A binder at this site has to cover greasy side chains while accommodating the charges around them. The target, a bacterial SRPBCC family protein, offers a patch of helix and loop where leucine, isoleucine and phenylalanine lie among acidic residues and arginines, and burying such charges without a partner is costly.

Target sequence: MIQGVTISFLNTAVSRSFRSPCSHIWELLTDTATWPRWGPSVKAVECGNRFIRQGTEGRVKTAGGIWLPFIITGYDEGRFWSWKVAGIPATGHRLEPRGDGLCQLTFEVPLLAAPYAYICKIALDRIAGILE

Starting nanobody (VHH): EVQLVESGGGLVQAGGSLRLFCAASGFTFSSYHTAWLRQAPGKRREWVALIYKPGITFYADSVKDRFTISRDNAKNTVSLQMNSLKPEDTAIYFCARLKGNEVDLWGQGTQVTVSS

Folding the sequences together gives this model.
Amino acid sequence: MIQGVTISFLNTAVSRSFRSPCSHIWELLTDTATWPRWGPSVKAVECGNRFIRQGTEGRVKTAGGIWLPFIITGYDEGRFWSWKVAGIPATGHRLEPRGDGLCQLTFEVPLLAAPYAYICKIALDRIAGILE
Amino acid sequence: EVQLVESGGGLVQAGGSLRLFCAASGFTFSSYHTAWLRQAPGKRREWVALIYKPGITFYADSVKDRFTISRDNAKNTVSLQMNSLKPEDTAIYFCARLKGNEVDLWGQGTQVTVSS
């Protein structure tokens, strides 16, 4: 599997190609119960819905033990979602089919949060361990 | 024909155990993620357990540590072991196949009744 980091003026993008159907990755990404398993910044989730949609609200417990509210602000079924945490725009999550059972997942973060790209790389590796 | 068939439901005394089975025909469980959901009388259907692959499972808080979902690829079945049953566990239990974050195939359901 190939993993890459792309840097632009406004965003850092960290991506990985998976030998998994995009639908399987999408299930994991949108299933709030799984976030603590693959999201290093998420220790726990409180959410009334198992799977997120546009406008879903909840709370995440940070690694430091603090609960922060979230809301899903961008949502394109099977392709993309993004959120705000504590009112601040956070990570975008983008899927692109690559053919023959391959799917690319890209995490999009603001450039000024460049150290968080390392957290996103860890998340991609954990997702691979769950799905591959 | 593609279908899911649940079995193993019945009447059990509180504190008891029961094992539900779900058999698939027309597809293999190893190619999909699978869940158990339940619906108590007058309530909405709720998620109980979900299996992504052996060892990667997730549970509702109300059943955590009492229920275990597992998959047997050789028999093409998914099962739900239910221990320490409570009257609140009384419901129709459904096996479900996921596609994306939605259920695309439901079983007919099996009744579980837990008496005091």
């Amino acid at each position: 599997m190939i993993q890459g980091v792309t840097i632009s003026f406004l965003n850092t993008a960290v991506s990985r190609s998976f030998r998994s159907p995009c639908s399987h990755i999408w299930e994991l990404l949108t299933d709030t119960a799984t976030w603590p398993r693959w999201g290093p910044s998420v220790k726990a989730v409180e959410c009334g819905n198992r799977f997120i949609r546009q406008g879903t609200e909840g709370r995440v417990k940070t690694a430091g033990g603090i609960w922060l509210p979230f809301i899903i602000t961008g949502y394109d079924e099977g392709r993309f979602w993004s959120w705000k945490v504590a009112g601040i725009p956070a990570t975008g999550h983008r899927l692109e089919p690559r053919g023959d059972g391959l799917c690319q997942l890209t995490f999009e973060v603001p450039l000024l949060a460049a150290p968080y790209a390392y957290i996103c790389k860890i998340a991609l590796d954990r997702i691979a361990g769950i799905l591959e | 024909e593609v279908q899911l068939v649940e079995s193993g439901g019945g009447l059990v005394q509180a504190g008891g155990s029961l094992r539900l089975f779900c058999a698939a025909s027309g597809f293999t469980f190893s190619s999909y993620h699978t869940a158990w959901l339940r619906q108590a009388p007058g309530k909405r259907r709720e998620w109980v357990a979900l299996i992504y692959k052996p060892g990667i499972t997730f549970y509702a808080d109300s059943v955590k540590d009492r229920f275990t979902i597992s998959r047997d690829n050789a028999k093409n079945t998914v099962s739900l072991q239910m221990n320490s049953l409570k009257p609140e566990d009384t419901a129709i239990y459904f096996c479900a196949r996921l596609k994306g974050n939605e259920v695309d195939l439901w079983g007919q359901g099996t009744q579980v009744t837990v008496s005091s």

Residues are numbered sequentially along each chain, not by an antibody scheme. The structures and binding effects described here may be plausible, but all are computed and none is measured.

At the start, the binder's CDR2 lies along the target's helices: its Tyr52 hydrogen-bonds to target Asp31, and its Phe58 rests on target Ala33, Thr34 and Arg37. From CDR1, His33 hydrogen-bonds to target Glu27. Framework Trp47 covers target Arg50 and Phe51, while in CDR3, Asn101 hydrogen-bonds to target residues including Tyr75, and Glu102 forms a salt bridge with target Arg53. Each candidate is built on and compared with the template, the best design so far.

## Candidate 1: three CDR2 positions

With p.Leu50Ile + p.Gly55Leu + p.Phe58Ile, the nanobody is far less likely to bind, by the model. No reliable placement emerges. In the template, binder Leu50 leans on target Arg50, Phe58 covers a stretch of helix, and Gly55 has no consistent partner. Altered packing or lost glycine flexibility could be responsible, but the replacements cannot be separated.

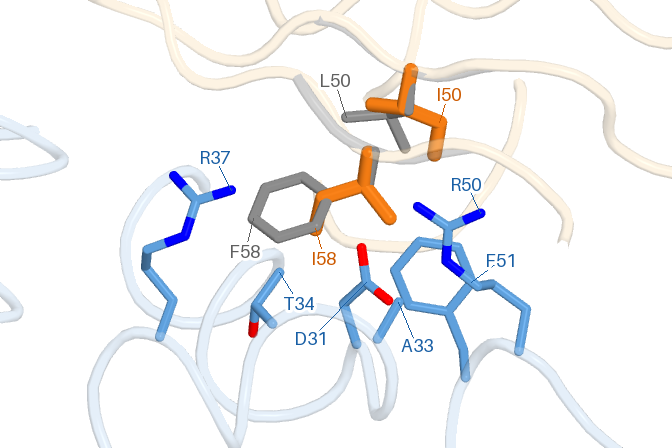
Replacements p.Phe58Ile and p.Leu50Ile overlaid on the template pose, with old side chains gray, new ones orange and target residues, including Thr34, Arg37 and Arg50, blue. The close-ups each come from a single predicted structure, whose polar contacts are dashed; some don't hold up in repeat predictions, and the text doesn't count them.

## Candidate 2: binder position 53

The model rates p.Lys53Tyr much less likely to bind, and cannot settle on a pose. Binder Lys53 donates hydrogen bonds to the backbone of target Gly129 and Glu132 and lies against Ile130. A rigid, neutral ring probably cannot replace a flexible amine at this helix end.

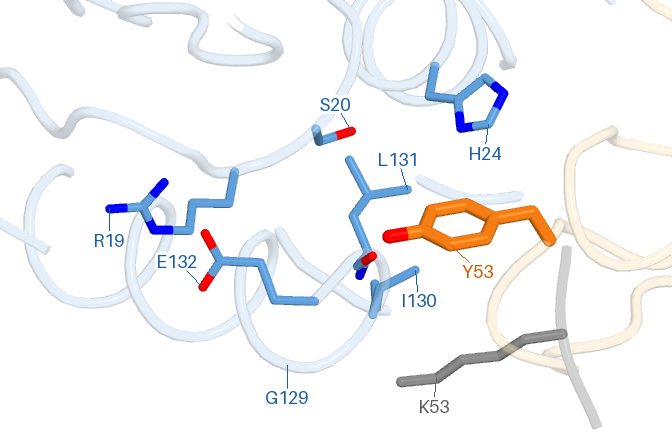
Replacement p.Lys53Tyr overlaid on the template pose, near target Gly129, Ile130 and Glu132.

## Candidate 3: CDR2 and CDR3 together

The combination p.Pro54Ser + p.Phe58Tyr + p.Leu98Ile is more likely to bind, by the model, and becomes the template. The pose shifts. Where binder Pro54 had no regular contact, Ser54 touches target His24 and hydrogen-bonds to Glu27 through both side chain and backbone. The binder's Tyr58 adds a hydrogen bond to the target's Ala33 backbone, and Ile98 sits on target Phe51, which Leu98 only grazed.

Binder His33 and Leu50 also reach Phe51, while Ser31 and His33 give up their hydrogen bonds to target His24 and Glu27, respectively. No single replacement can take the credit.

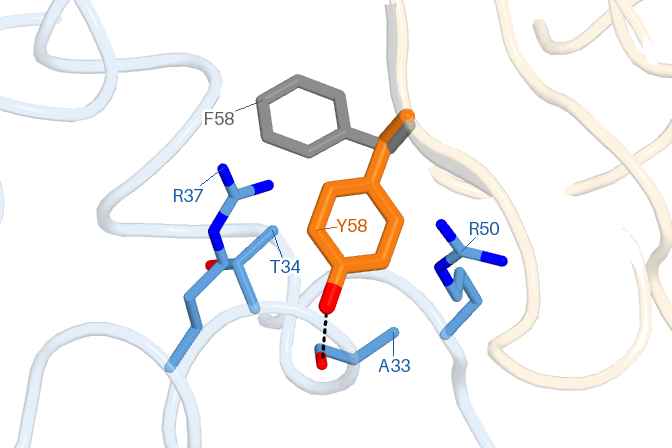
Replacement p.Phe58Tyr, with the old binder overlaid on the new pose, beside target Ala33, Thr34 and Arg37.

## Candidate 4: binder position 54

Introducing p.Ser54Lys makes binding far less likely in the model, which finds no convincing complex. Lysine might seem a natural partner for target Glu27, but binder Ser54 already engages that residue at close range. The long side chain presumably disrupts this fit beside target His24.

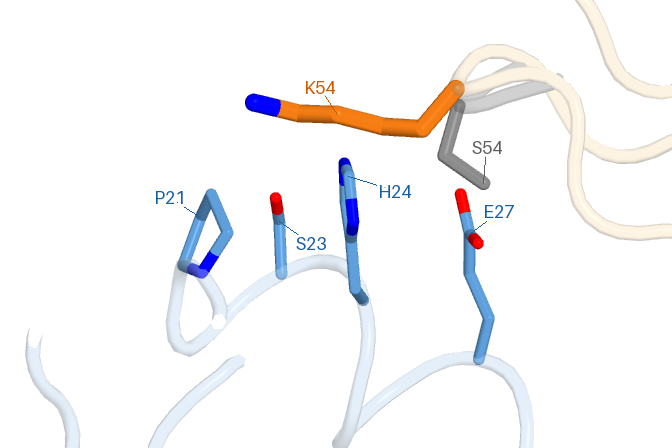
Replacement p.Ser54Lys overlaid on the template pose, near target His24 and Glu27.

## Candidate 5: binder position 58

By the model, p.Tyr58Ser is about as likely to bind as the template, which stays. Serine loses the hydrogen bond to target Ala33 and only brushes Thr34, Arg37 and Arg50. Binder Ile56 leaves target His24, but binder Lys64 is also no longer near the like charge of Arg37. These effects may offset one another; the ring seems dispensable.

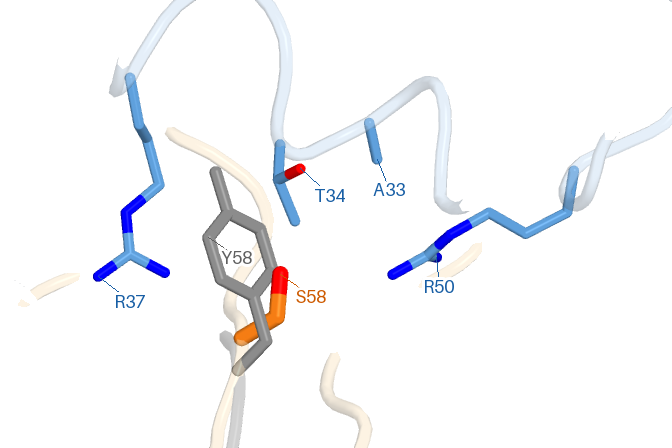
Replacement p.Tyr58Ser beside target Ala33, Thr34, Arg37 and Arg50.

## Candidate 6: binder positions 50, 52 and 102

For p.Leu50Gln + p.Tyr52Gly + p.Glu102Ser, the modelled chance of binding drops sharply. No dependable pose remains. Binder Leu50, on target Phe51, turns polar; Tyr52 loses the side chain that lies on target Glu27, Leu28 and Asp31; and Glu102 loses the charge that pairs with target Arg53. Any of these might suffice.

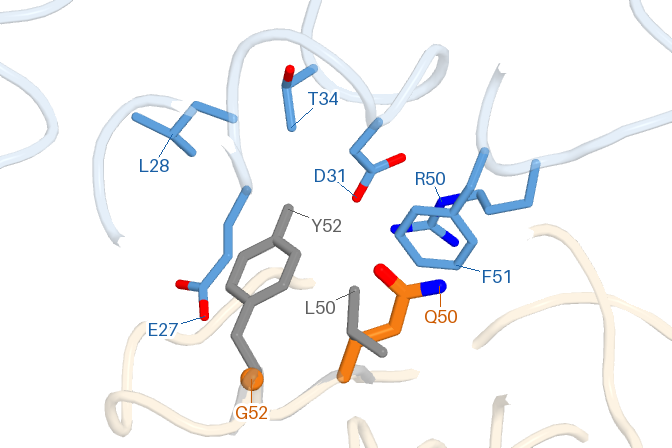
Replacements p.Tyr52Gly and p.Leu50Gln overlaid on the template pose, near target Glu27, Asp31 and Phe51.

## Candidate 7: binder position 50

On its own, p.Leu50His is much less likely to bind, according to the model. The nanobody has no well-defined position. A flat, polar imidazole is probably a poor substitute for leucine against target Phe51, especially with target Arg50 close by.

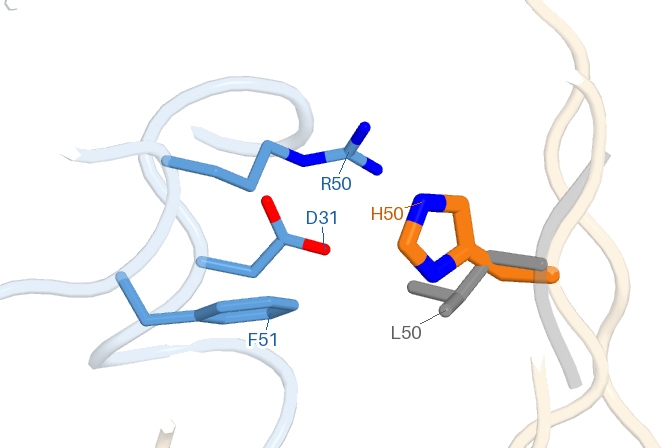
Replacement p.Leu50His near target Asp31, Arg50 and Phe51.

## Candidate 8: binder position 58 again

The model finds p.Tyr58Met more likely to bind, and it is carried forward. Methionine gives up the hydrogen bond to target Ala33 and lies along Thr34 and Arg37. Binder Lys64 is again clear of Arg37. Since serine also relieves that repulsion without a net gain, methionine's advantage may come from combining the relief with flexible, nonpolar packing.

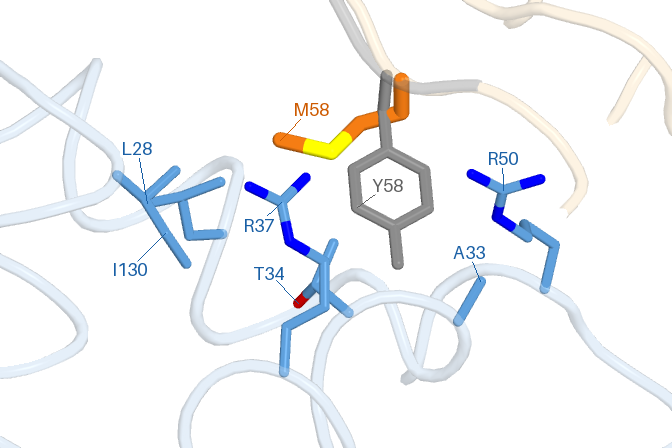
Replacement p.Tyr58Met among target Leu28, Ala33, Thr34 and Arg37.

## Candidate 9: binder positions 50, 52 and 54

Binding is far less likely, by the model, with p.Leu50Lys + p.Tyr52Gly + p.Ser54Leu. No clear docking results. The replacements put a charge where leucine meets target Phe51 and remove the side-chain hydrogen bonds to target Asp31 and Glu27. Their individual costs are unknown.

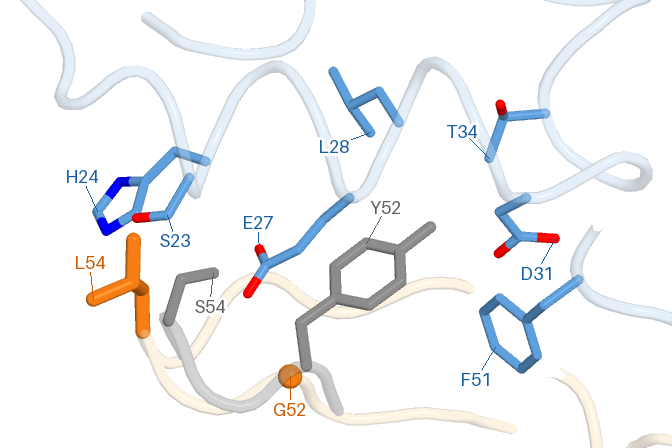
Replacements p.Ser54Leu and p.Tyr52Gly overlaid on the template pose, near target His24, Glu27 and Asp31.

## Candidate 10: binder position 52

The single replacement p.Tyr52Leu leaves the nanobody much less likely to bind in the model, and without a credible pose. Leucine is hydrophobic, but it is shorter than tyrosine and has no hydroxyl for target Asp31. A greasy side chain alone appears insufficient between the target's two acids, Glu27 and Asp31.

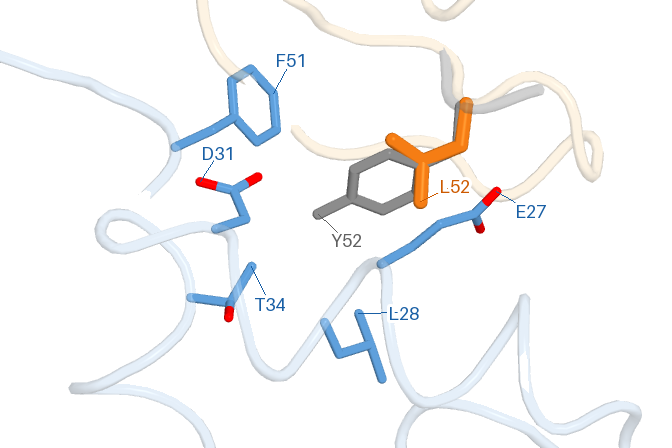
Replacement p.Tyr52Leu overlaid on the template pose, near target Glu27, Leu28 and Asp31.

## Candidate 11: binder position 98

With p.Ile98Phe, the modelled likelihood of binding is essentially unchanged, so isoleucine stays. The ring keeps contact with target Phe51 and reaches Arg50, and binder Tyr52 now touches Phe51 too. Binder Asn101 trades its hydrogen bond to the target's Ile52 backbone for one to the Phe51 backbone. There seems to be room for a larger hydrophobic group, but no clear reward.

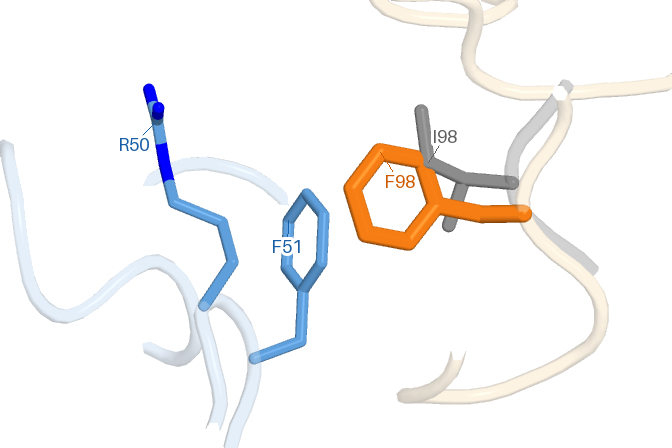
Replacement p.Ile98Phe beside target Arg50 and Phe51.

## Candidate 12: binder positions 52, 56 and 101

The model judges p.Tyr52Ser + p.Ile56Val + p.Asn101Leu far less likely to bind, and places it nowhere reliably. Serine is probably too short to reach target Asp31, and valine offers less surface to target His24. Leucine cannot make binder Asn101's hydrogen bonds to target Tyr75 and the Ile52 backbone. None of these losses is isolated here.

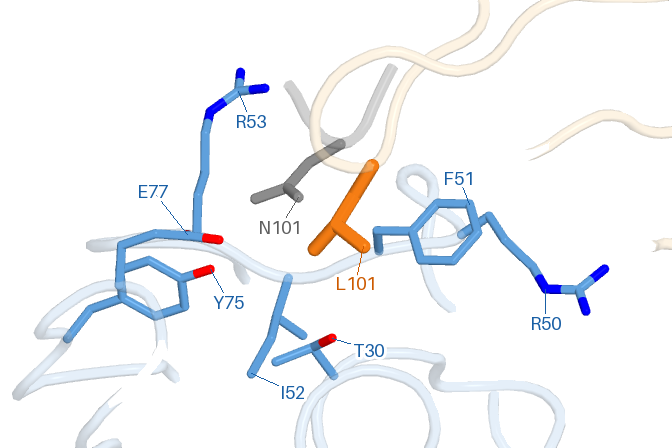
Replacement p.Asn101Leu overlaid on the template pose, near target Phe51, Ile52 and Tyr75.

## Candidate 13: binder positions 50, 52 and 53

Next comes p.Leu50Met + p.Tyr52Phe + p.Lys53Arg, which is much less likely to bind, by the model. Although each change is conservative, the pose becomes uncertain. Binder Lys53 by now only skims target Glu27, so phenylalanine's missing hydroxyl for Asp31 is a tempting explanation. Methionine against target Phe51, or the bulkier arginine, could also contribute.

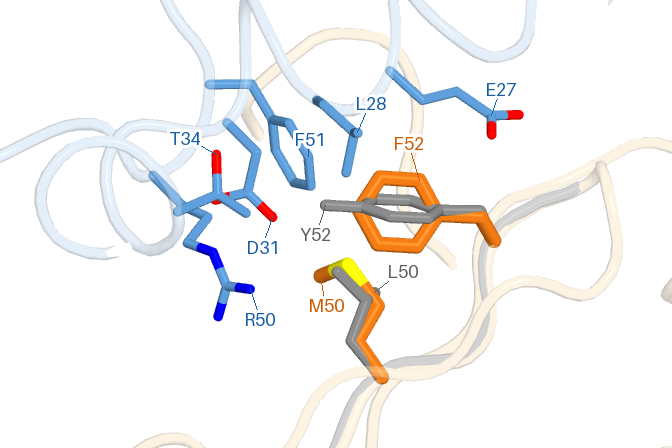
Replacements p.Tyr52Phe and p.Leu50Met overlaid on the template pose, near target Asp31, Arg50 and Phe51.

## Candidate 14: binder position 52 again

For p.Tyr52Asn, the model's likelihood of binding falls steeply. No trustworthy complex forms. Asparagine can donate a hydrogen bond, but lacks the ring's reach and its broad contact with target Glu27, Leu28 and Asp31. Taken with the leucine result, this suggests the position needs both a large surface and a polar tip.

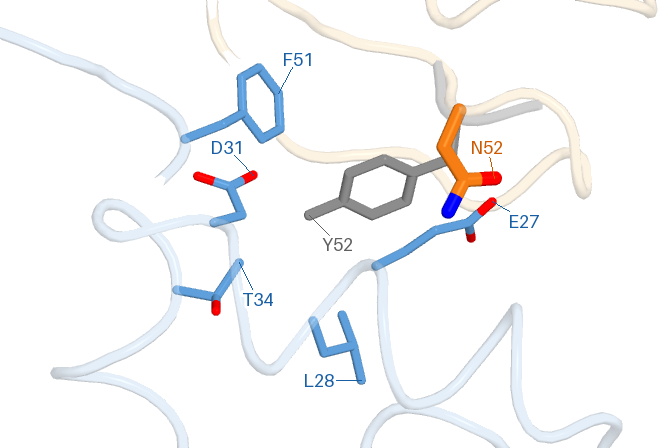
Replacement p.Tyr52Asn overlaid on the template pose, near target Glu27, Leu28 and Asp31.

## Candidate 15: binder position 98 again

Carrying p.Ile98Gln, the nanobody is far less likely to bind, by the model. Yet glutamine still rests on target Phe51, and binder Leu50, Tyr52 and Met58 gain contacts. Binder Asn101 loses its bond to the target's Ile52 backbone, as it does with phenylalanine, though here without a substitute. The contacts do not readily explain so large a drop; burying an amide against Phe51 may be the cost.

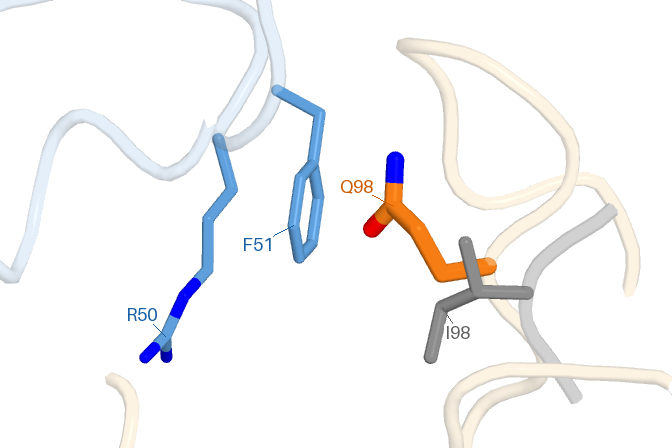
Replacement p.Ile98Gln beside target Arg50 and Phe51.

## Candidate 16: CDR1 and CDR2 together

By the model, p.His33Asn + p.Tyr52Pro + p.Ser54Thr is much less likely to bind. Its placement is unresolved. All three binder positions touch target Glu27 in the template, and His33 also meets Phe51. Proline removes the tyrosine ring and constrains the backbone, so the milder asparagine and threonine cannot be judged separately.

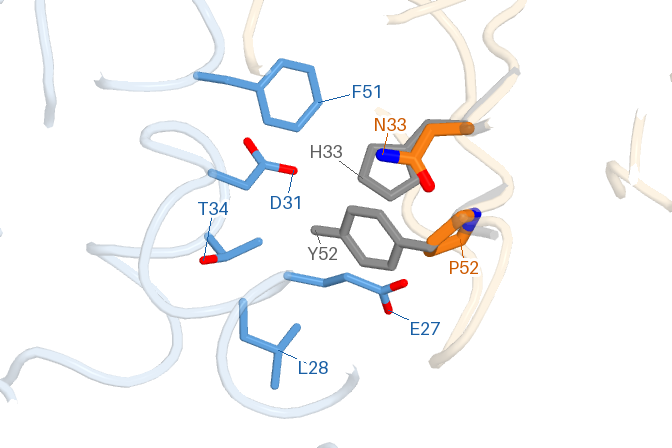
Replacements p.Tyr52Pro and p.His33Asn overlaid on the template pose, near target Glu27, Asp31 and Phe51.

## Candidate 17: binder positions 52, 53 and 98

The set p.Tyr52Trp + p.Lys53Ala + p.Ile98Leu makes binding far less likely in the model, with no settled pose. Tryptophan is wider than tyrosine and puts its donor elsewhere, which may spoil the bond to target Asp31. However, a positive charge near target Glu27 also disappears, and the side chain on target Phe51 changes shape.

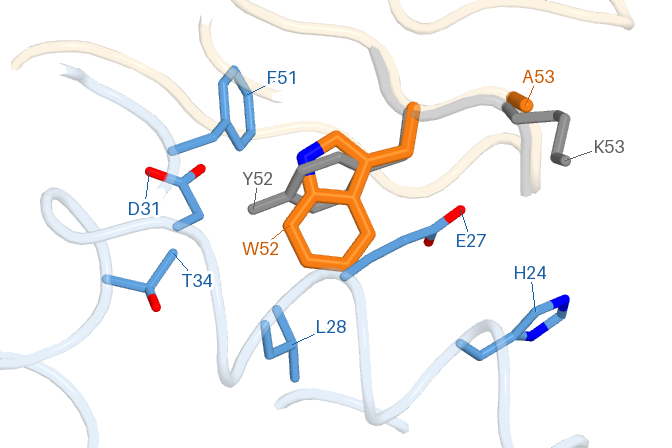
Replacements p.Tyr52Trp and p.Lys53Ala overlaid on the template pose, near target His24, Glu27 and Asp31.

## Candidate 18: binder position 50 again

With p.Leu50Val, the nanobody is more likely to bind, by the model, and the replacement is kept. Valine makes only glancing contact with target Arg50 and Phe51. Binder Tyr52 moves its packing from target Leu28 to Phe51, and Met58 loses touch with target Arg37. The smaller nonpolar side chain may let tyrosine settle against Phe51, though that contact also appears in candidates 11 and 15 without a gain.

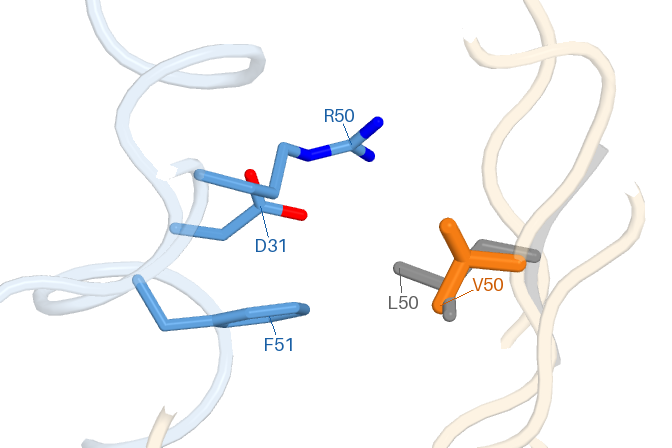
Replacement p.Leu50Val near target Asp31, Arg50 and Phe51.

## What the predictions favor

The best design combines p.Leu50Val + p.Pro54Ser + p.Phe58Met + p.Leu98Ile. By the model, it is far more likely to bind than the starting nanobody, and its interface is confidently predicted.

Final sequence: EVQLVESGGGLVQAGGSLRLFCAASGFTFSSYHTAWLRQAPGKRREWVAVIYKSGITMYADSVKDRFTISRDNAKNTVSLQMNSLKPEDTAIYFCARIKGNEVDLWGQGTQVTVSS

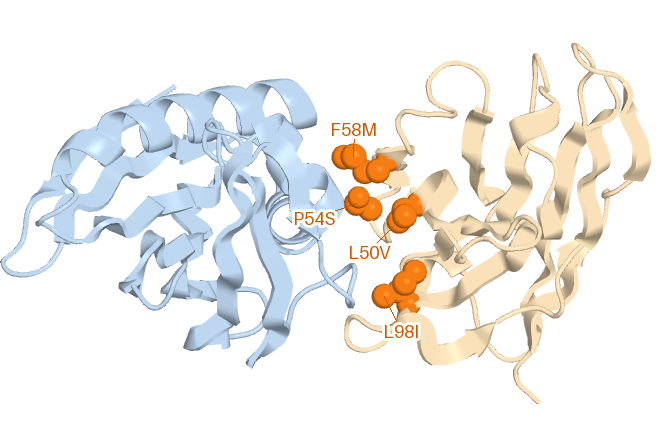
The final complex, with the target pale blue, the binder pale orange and the side chains that differ from the start as orange spheres.

The predictions favor a largely nonpolar cover for target Phe51, supplied by binder His33, Trp47, Tyr52, Ile98 and Asn101. Binder position 98 accepts isoleucine or phenylalanine, while position 50 does best with a small aliphatic side chain. At the helix, tyrosine is favored at binder position 52 to bond with target Asp31, a compact serine at 54 to engage target Glu27, and methionine at the more tolerant 58 to cover target Thr34.

Binder Ile56 against target His24, Asn101 bonded to target Tyr75 and the Ile52 backbone, and Glu102 paired with target Arg53 complete the interface, though none is tested alone. The predictions argue against replacing binder Tyr52, putting lysine at 54, placing histidine at 50 or glutamine at 98 beside target Phe51, and, in the starting pose, exchanging binder Lys53 for tyrosine.